Sequence edits to a minibinder against a ThuA domain-containing protein

The target, a ThuA domain-containing protein from Micrococcales, has the sequence: MTRWLDSNRPLLVSHSSSRAFLTCRPGKKLWGGRWVRGTSMHPEYGPASIAVKSGPIVQGIPNFEVMDERYSYLRTSPCIRVRAHHNYEGQEHPVLWSLERPSAGGRTGRTFYDALGHDAASYESPEHRELLLRAIDWLTAV

The starting design, a minibinder of 65 residues, has the sequence: QHSGKIFLIELPVPLKGVRVLVEIFPDDEEKLKEVAAIFIELLAEVARRNGDPIDITVRESEVEN

Predicted starting complex, target first:
């Protein structure tokens, strides 16, 4: 696993994968975030209002609502590009982002992280599915 | 603390020479199956849109941390 994750191959990371990488130093580099024990949390499973940013990958996708766990207070690399967030306790919390990882030889590895996806209900949103389709296109365009 | 499982889903896109690895860590196996099926469907749709062969390899492994 770690040997593959250190490559420049495209990576789509879903939901609790961020927790699996929080104690592994290469994992922070690969997905662009960190679940910080004692700080990162999520409210109880329920309605999540997701604000979609403008710009690459997500242009034109409207804000949407899903039933999910709203991952909050994640520590993020300054190198991520936030594509969507939720608002909680007075601040924006990124939950969908892209990252171009440094690589030897001039090619970058691409990562897209999606903190949503506690269960299948999250993907009943056409907006969430379209966002993921575009993310996969972006990941494969290298 | 979480015992996670990783799905390694590879899209065979030889014309692009790129493979996408999808990593999913749902909390239980029924959710895992449902979410994995959704990502397989999304990957297949992208392959279809691009005119690529649809042949997706799924692997399950435990997290090693």
């Amino acid at each position: 696993m770690t040997r593959w994750l250190d490559s420049n191959r495209p990576l789509l990371v879903s939901h609790s994968s961020s927790r699996a990488f929080l104690t592994c130093r290469p994992g922070k580099k690969l997905w662009g975030g960190r679940w910080v024990r004692g700080t990162s949390m999520h409210p109880e499973y329920g309605p999540a209002s997701i604000a979609v940013k403008s710009g690459p990958i997500v242009q034109g996708i409207p804000n949407f609502e899903v039933m999910d766990e709203r991952y909050s207070y994640l520590r993020t690399s300054p190198c991520i590009r936030v594509r969507a967030h939720h608002n909680y306790e007075g601040q924006e919390h990124p939950v969908l982002w892209s990252l171009e990882r440094p690589s030897a030889g001039g090619r970058t590895g691409r990562t897209f992280y999606d903190a949503l996806g506690h269960d299948a209900a999250s993907y009943e949103s056409p907006e969430h599915r379209e966002l993921l389709l575009r993310a996969i296109d972006w990941l494969t365009a290298v | 603390q979480h015992s996670g499982k990783i799905f390694l889903i590879e899209l065979p896109v030889p014309l692009k020479g790129v493979r996408v690895l999808v990593e999913i860590f749902p909390d239980d196996e029924e959710k895992l199956k449902e979410v994995a099926a959704i990502f397989i469907e999304l990957l297949a749709e992208v392959a279809r849109r691009n005119g690529d062969p649809i042949d997706i390899t799924v692997r399950e492994s435990e997290v090693e941390n």

The site joins an exposed strand to a largely hydrophobic helical surface. The binder's second strand pairs with the target backbone at Pro10, Leu12 and Ser14, while its helix lies across target Tyr123, Leu132, Leu133 and Ile136. All structures and binding outcomes described here are computed rather than measured. Each trial edits the parent sequence, the best binder so far, and is compared with it.

1. Changing glutamate 34 to lysine, leucine 43 to lysine and serine 61 to asparagine is predicted to weaken binding. In the binder helix, Lys34 settles against target Ala120, but Lys43 largely gives up leucine's contact with target Ile136, plausibly because a charged side chain suits that hydrophobic surface poorly. Binder Lys31 also loses its hydrogen bond to target His118, while position 61 stays unengaged. The edits are discarded.

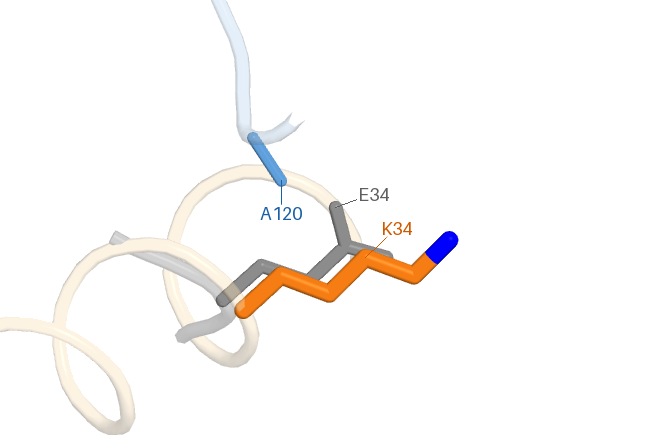
Glutamate 34 to lysine beside target Ala120, with the old side chain gray, the new one orange and target residues blue. Each close-up shows one of several predicted models, with close polar atoms joined by dashes; the text goes by what most predictions agree on, which may be fewer bonds.

2. Lysine 16 to arginine, arginine 19 to threonine and valine 20 to leucine give a predicted gain. Binder loop residue Arg16 forms a salt bridge with target Asp137 and hydrogen-bonds to its backbone. On the second strand, Thr19 removes a positive charge near target Arg9, and Leu20 extends valine's contact with target Leu139 to Pro10, Leu11, Ile136 and Thr140. Reduced repulsion and fuller packing may both help. All three edits enter the parent sequence.

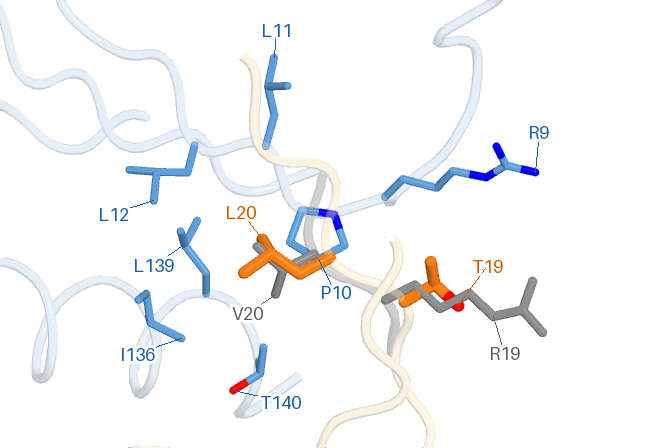
Valine 20 to leucine and arginine 19 to threonine, with target Arg9, Pro10, Leu11, Ile136 and Leu139.

3. Glutamate 64 to aspartate and asparagine 65 to glutamine leave predicted binding about the same. These terminal binder residues originally graze target Cys24; afterwards only Gln65 brushes the target, at Arg25. Such marginal contacts probably contribute little, and neither edit is kept.

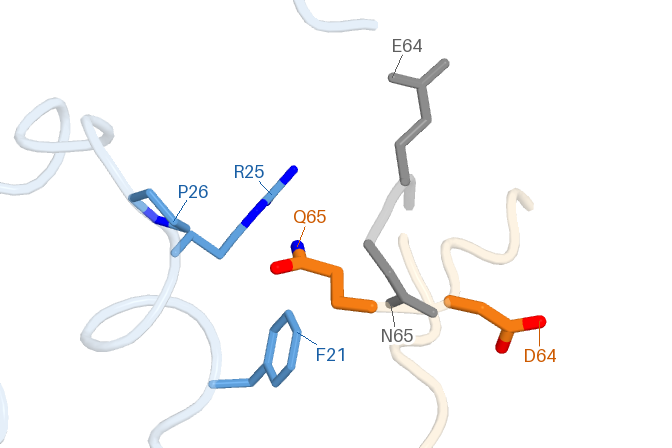
Glutamate 64 to aspartate and asparagine 65 to glutamine near target Phe21, Arg25 and Pro26, with the old binder laid onto the new pose.

4. With valine 18 to phenylalanine and phenylalanine 25 to isoleucine, predicted binding is weaker. On the second strand, Phe18 trades target Val142 for Leu139 and Thr140, while Ile25 retains the contacts with target Ser16 and Ser17. The binder shifts and its Leu20 leaves target Thr140, but the contacts do not single out a cause. The parent sequence stands.

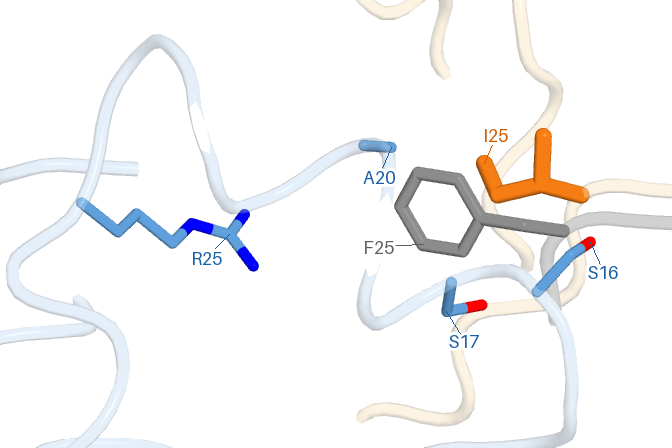
Phenylalanine 25 to isoleucine, with target Ser16, Ser17, Ala20 and Arg25.

5. Valine 22 to tryptophan, lysine 31 to leucine and glutamate 62 to histidine bring a predicted loss. Trp22, perhaps too bulky for the paired strand, loses valine's contact with target Leu12. In the helix, Leu31 cannot reproduce lysine's hydrogen bond to target His118, and position 62 remains out of contact. The binder moves, drawing its Leu20 away from target Leu11 and Ile136. None is retained.

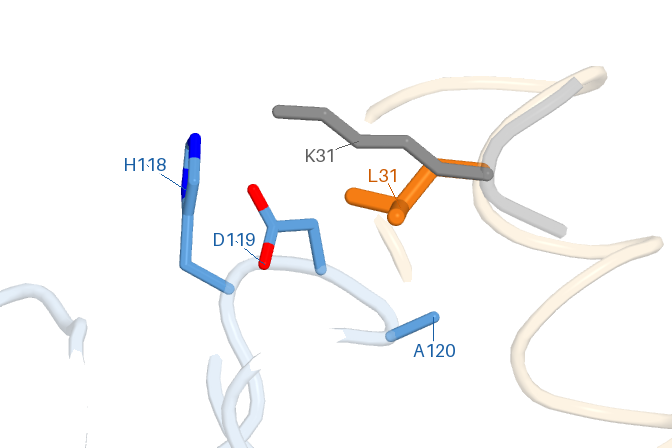
Lysine 31 to leucine, with target His118, Asp119 and Ala120.

6. Isoleucine 38 to phenylalanine is predicted to strengthen binding. This binder helix position keeps target Tyr123 and exchanges Ala120 for Arg129 and Leu132. Neighbouring contacts adjust, with binder Leu42 replacing Leu43 against target Ile136. The gain belongs to this edit, although it could arise from the ring's own packing or from the adjustment around it. Phe38 is carried forward.

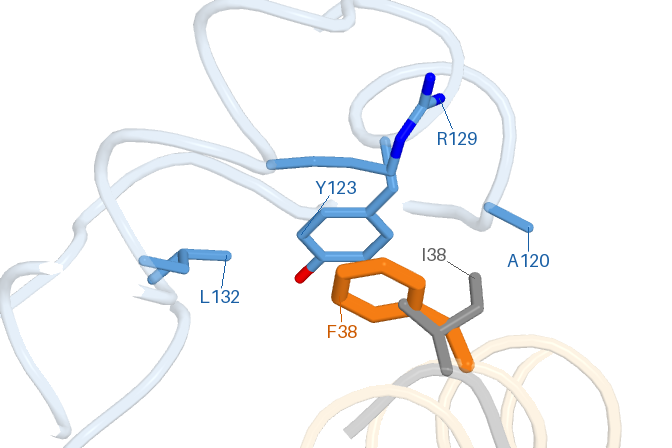
Isoleucine 38 to phenylalanine, with target Ala120, Tyr123, Arg129 and Leu132.

7. Predicted binding is much weaker after phenylalanine 38 to methionine, phenylalanine 39 to arginine and glutamate 64 to asparagine. Both edited helix positions lose target Leu132. Arg39 hydrogen-bonds to target Tyr123 and the Gly117 backbone, but these bonds may not repay placing a charge in a hydrophobic patch. The binder shifts, separating its Arg16 from target Asp137, and position 64 remains unengaged. The edits are dropped.

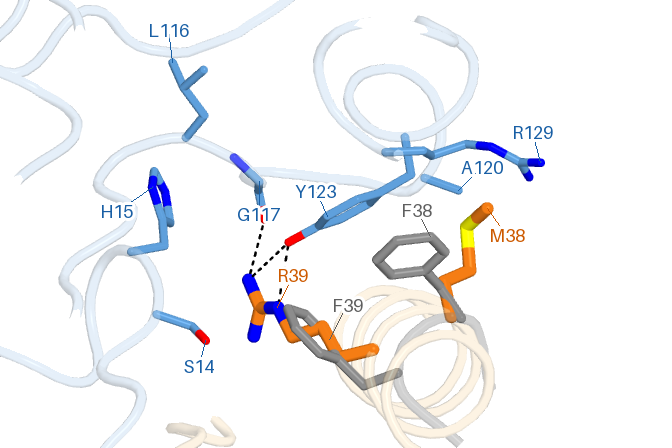
Phenylalanine 39 to arginine and phenylalanine 38 to methionine, with target Ser14, Gly117, Ala120, Tyr123 and Arg129.

8. Valine 18 to lysine and proline 26 to arginine together strengthen predicted binding. At one end of the second strand, Lys18 keeps target Thr140, adds Pro10 and hydrogen-bonds to the Ala141 backbone. At the other, where proline had no steady contact, Arg26 hydrogen-bonds to target Ser14, Tyr123 and the Gly117 backbone. This polar network is a plausible source of the gain, though neither edit is tested alone. Both join the parent sequence.

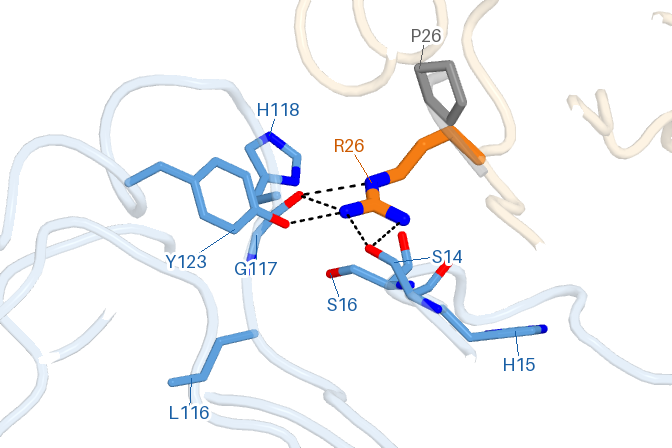
Proline 26 to arginine, with target Ser14, Ser16, Gly117 and Tyr123.

9. Arginine 16 to lysine, glutamate 23 to phenylalanine and phenylalanine 39 to tyrosine produce no clear change in predicted binding. Lys16 loses the hydrogen bond to target Asp137, and Tyr39 loses contact with target Tyr123. Phe23 forfeits a salt bridge with target Arg25 but preserves the backbone pairing, which may matter more. Binder Lys18 also releases target Ala141, so these peripheral polar contacts appear dispensable here. The edits are set aside.

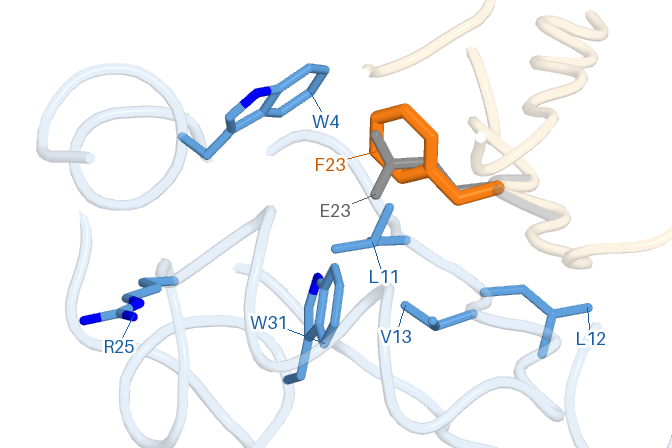
Glutamate 23 to phenylalanine, with target Leu11, Leu12, Arg25 and Trp31.

10. Valine 46 to alanine leaves predicted binding essentially unchanged. Valine, late in the binder helix, rests on target Ile136, whereas alanine only skims it and Leu133. This packing seems to carry little weight, and valine stays.

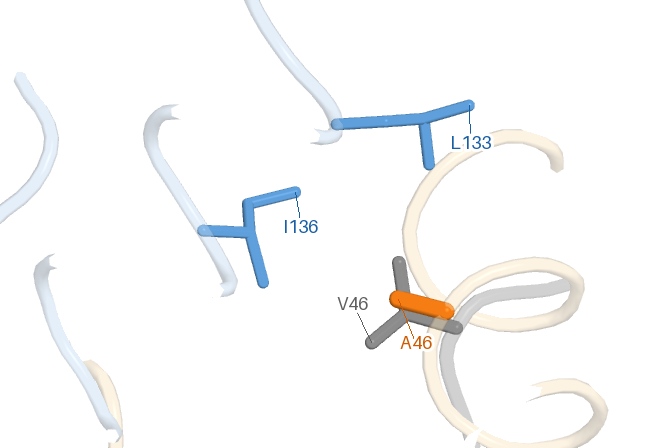
Valine 46 to alanine, with target Leu133 and Ile136.

11. Phenylalanine 38 to tyrosine yields neither a predicted gain nor a loss. The ring still lies against target Tyr123, Arg129 and Leu132, and the added hydroxyl finds no hydrogen-bond partner on the target. The parent sequence keeps phenylalanine.

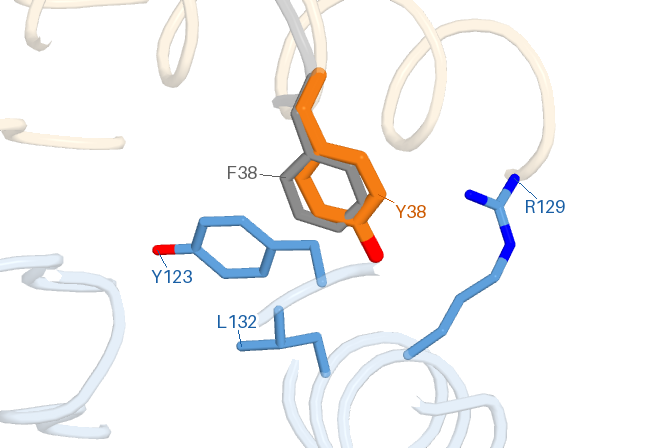
Phenylalanine 38 to tyrosine, with target Tyr123, Arg129 and Leu132.

12. Isoleucine 6 to leucine, lysine 18 to arginine and leucine 43 to phenylalanine cause a large predicted loss. On the first strand, Leu6 keeps target Ala20 but loses Arg19. Arg18 leaves target Pro10 and moves its hydrogen bond from the Ala141 backbone to that of Val142, while Phe43 makes fuller contact with target Ile136. These modest changes do not explain so large a loss. All three are discarded.

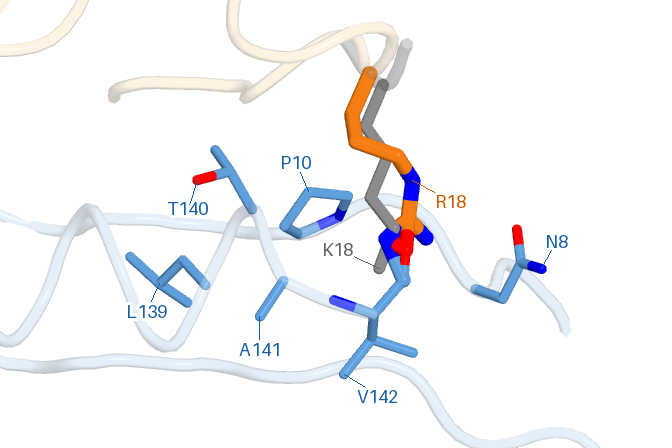
Lysine 18 to arginine, with target Pro10, Thr140, Ala141 and Val142.

13. For lysine 5 to glutamate, predicted binding is about the same. Either side chain on the binder's first strand only brushes target Arg19, probably too loosely for the charge reversal to matter. Lysine remains.

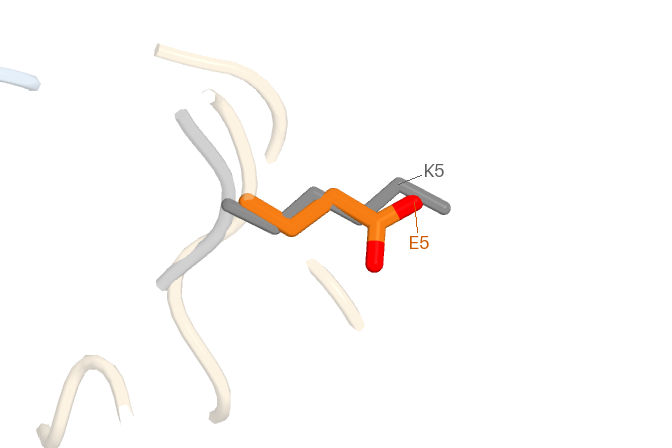
Lysine 5 to glutamate, with no target residue close enough to be drawn.

14. Glutamate 10 to glutamine and phenylalanine 39 to tyrosine make little difference to predicted binding. Neutral Gln10 loses the first strand's salt bridge with target Arg25. Tyr39 again leaves target Tyr123 but holds Leu12, Ser14 and Leu132, suggesting that either ring fills this patch adequately. Neither edit is adopted.

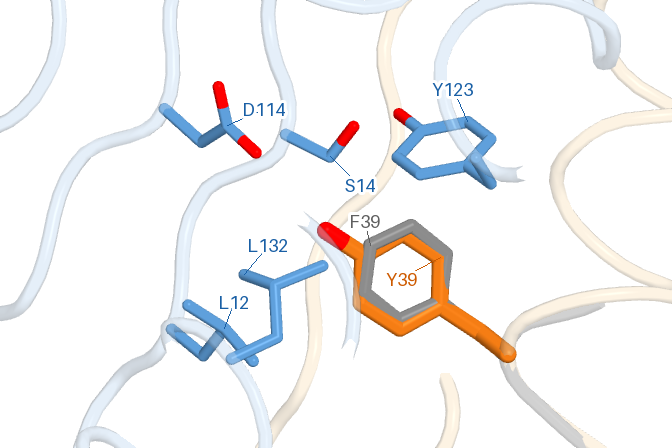
Phenylalanine 39 to tyrosine, with target Leu12, Ser14, Tyr123 and Leu132.

15. Predicted binding holds steady with glutamate 45 to threonine and arginine 49 to alanine. Helix position 45 has no persistent target contact before or after, and Ala49 gives up only a glancing one with target Leu133. Both appear peripheral, and the parent sequence is unchanged.

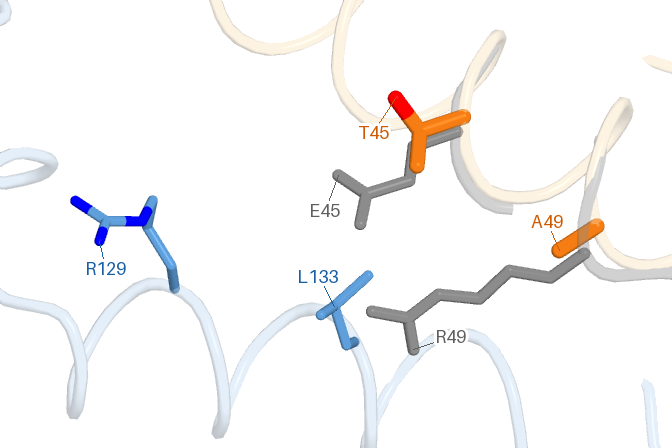
Glutamate 45 to threonine and arginine 49 to alanine, with target Arg129 and Leu133.

16. Glutamate 34 to methionine, phenylalanine 38 to valine and arginine 49 to asparagine leave predicted binding roughly level. Met34 only grazes target Ala120, and Asn49 loses a faint contact with target Leu133. Val38 keeps target Tyr123 but loses Arg129 and Leu132, while binder Leu43 replaces Leu42 against target Ile136. The ring at position 38 therefore seems dispensable in this setting, unless the other edits compensate. None is kept.

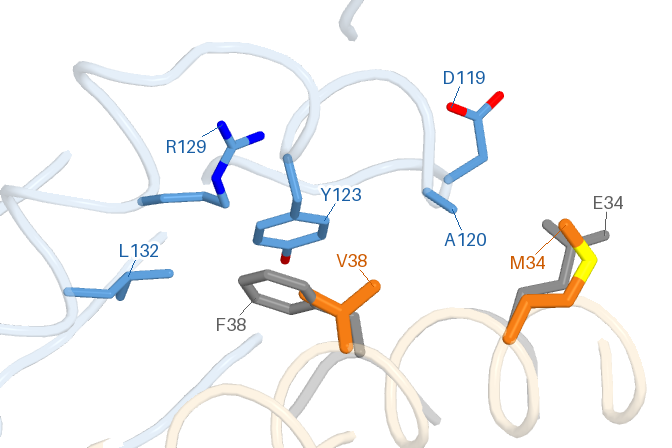
Phenylalanine 38 to valine and glutamate 34 to methionine, with target Ala120, Tyr123, Arg129 and Leu132.

The best design is that of trial 8, which carries Arg16, Lys18, Thr19, Leu20, Arg26 and Phe38. Its predicted binding is much stronger than that of the starting design, and its interface is modelled with confidence. Its sequence is: QHSGKIFLIELPVPLRGKTLLVEIFRDDEEKLKEVAAFFIELLAEVARRNGDPIDITVRESEVEN

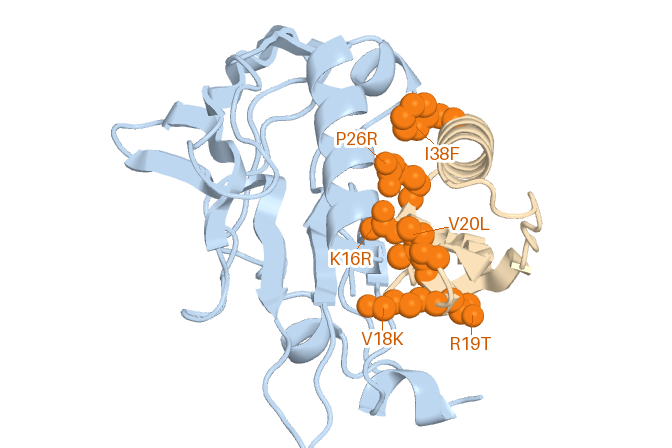
The final complex, with the target pale blue, the binder pale orange and side chains that differ from the start as orange spheres.

Against this target, the predictions favor a binder strand whose residues 21, 23 and 25 pair with the target backbone from Pro10 to Ser14. Its aliphatic Leu20 and Val22 cover target Leu11, Leu12, Ile136 and Leu139, with an uncharged residue at binder position 19. Hydrogen-bond donors suit the flanks, notably binder Arg26 toward target Ser14, Gly117 and Tyr123, and Lys31 toward target His118. The binder helix should present hydrophobic side chains at 38, 39 and 42 to target Tyr123, Leu132 and Ile136. Phenylalanine or tyrosine serves at 38 and 39, although valine is tolerated at 38 alongside other edits. Binder positions 5, 10, 45, 46, 49, 64 and 65 appear permissive.

The predictions disfavor charge at binder position 39, lysine or phenylalanine at 43, great bulk at 22, loss of the donor at 31, and phenylalanine or arginine at 18. Each of these cautions comes from combined edits and is therefore tentative.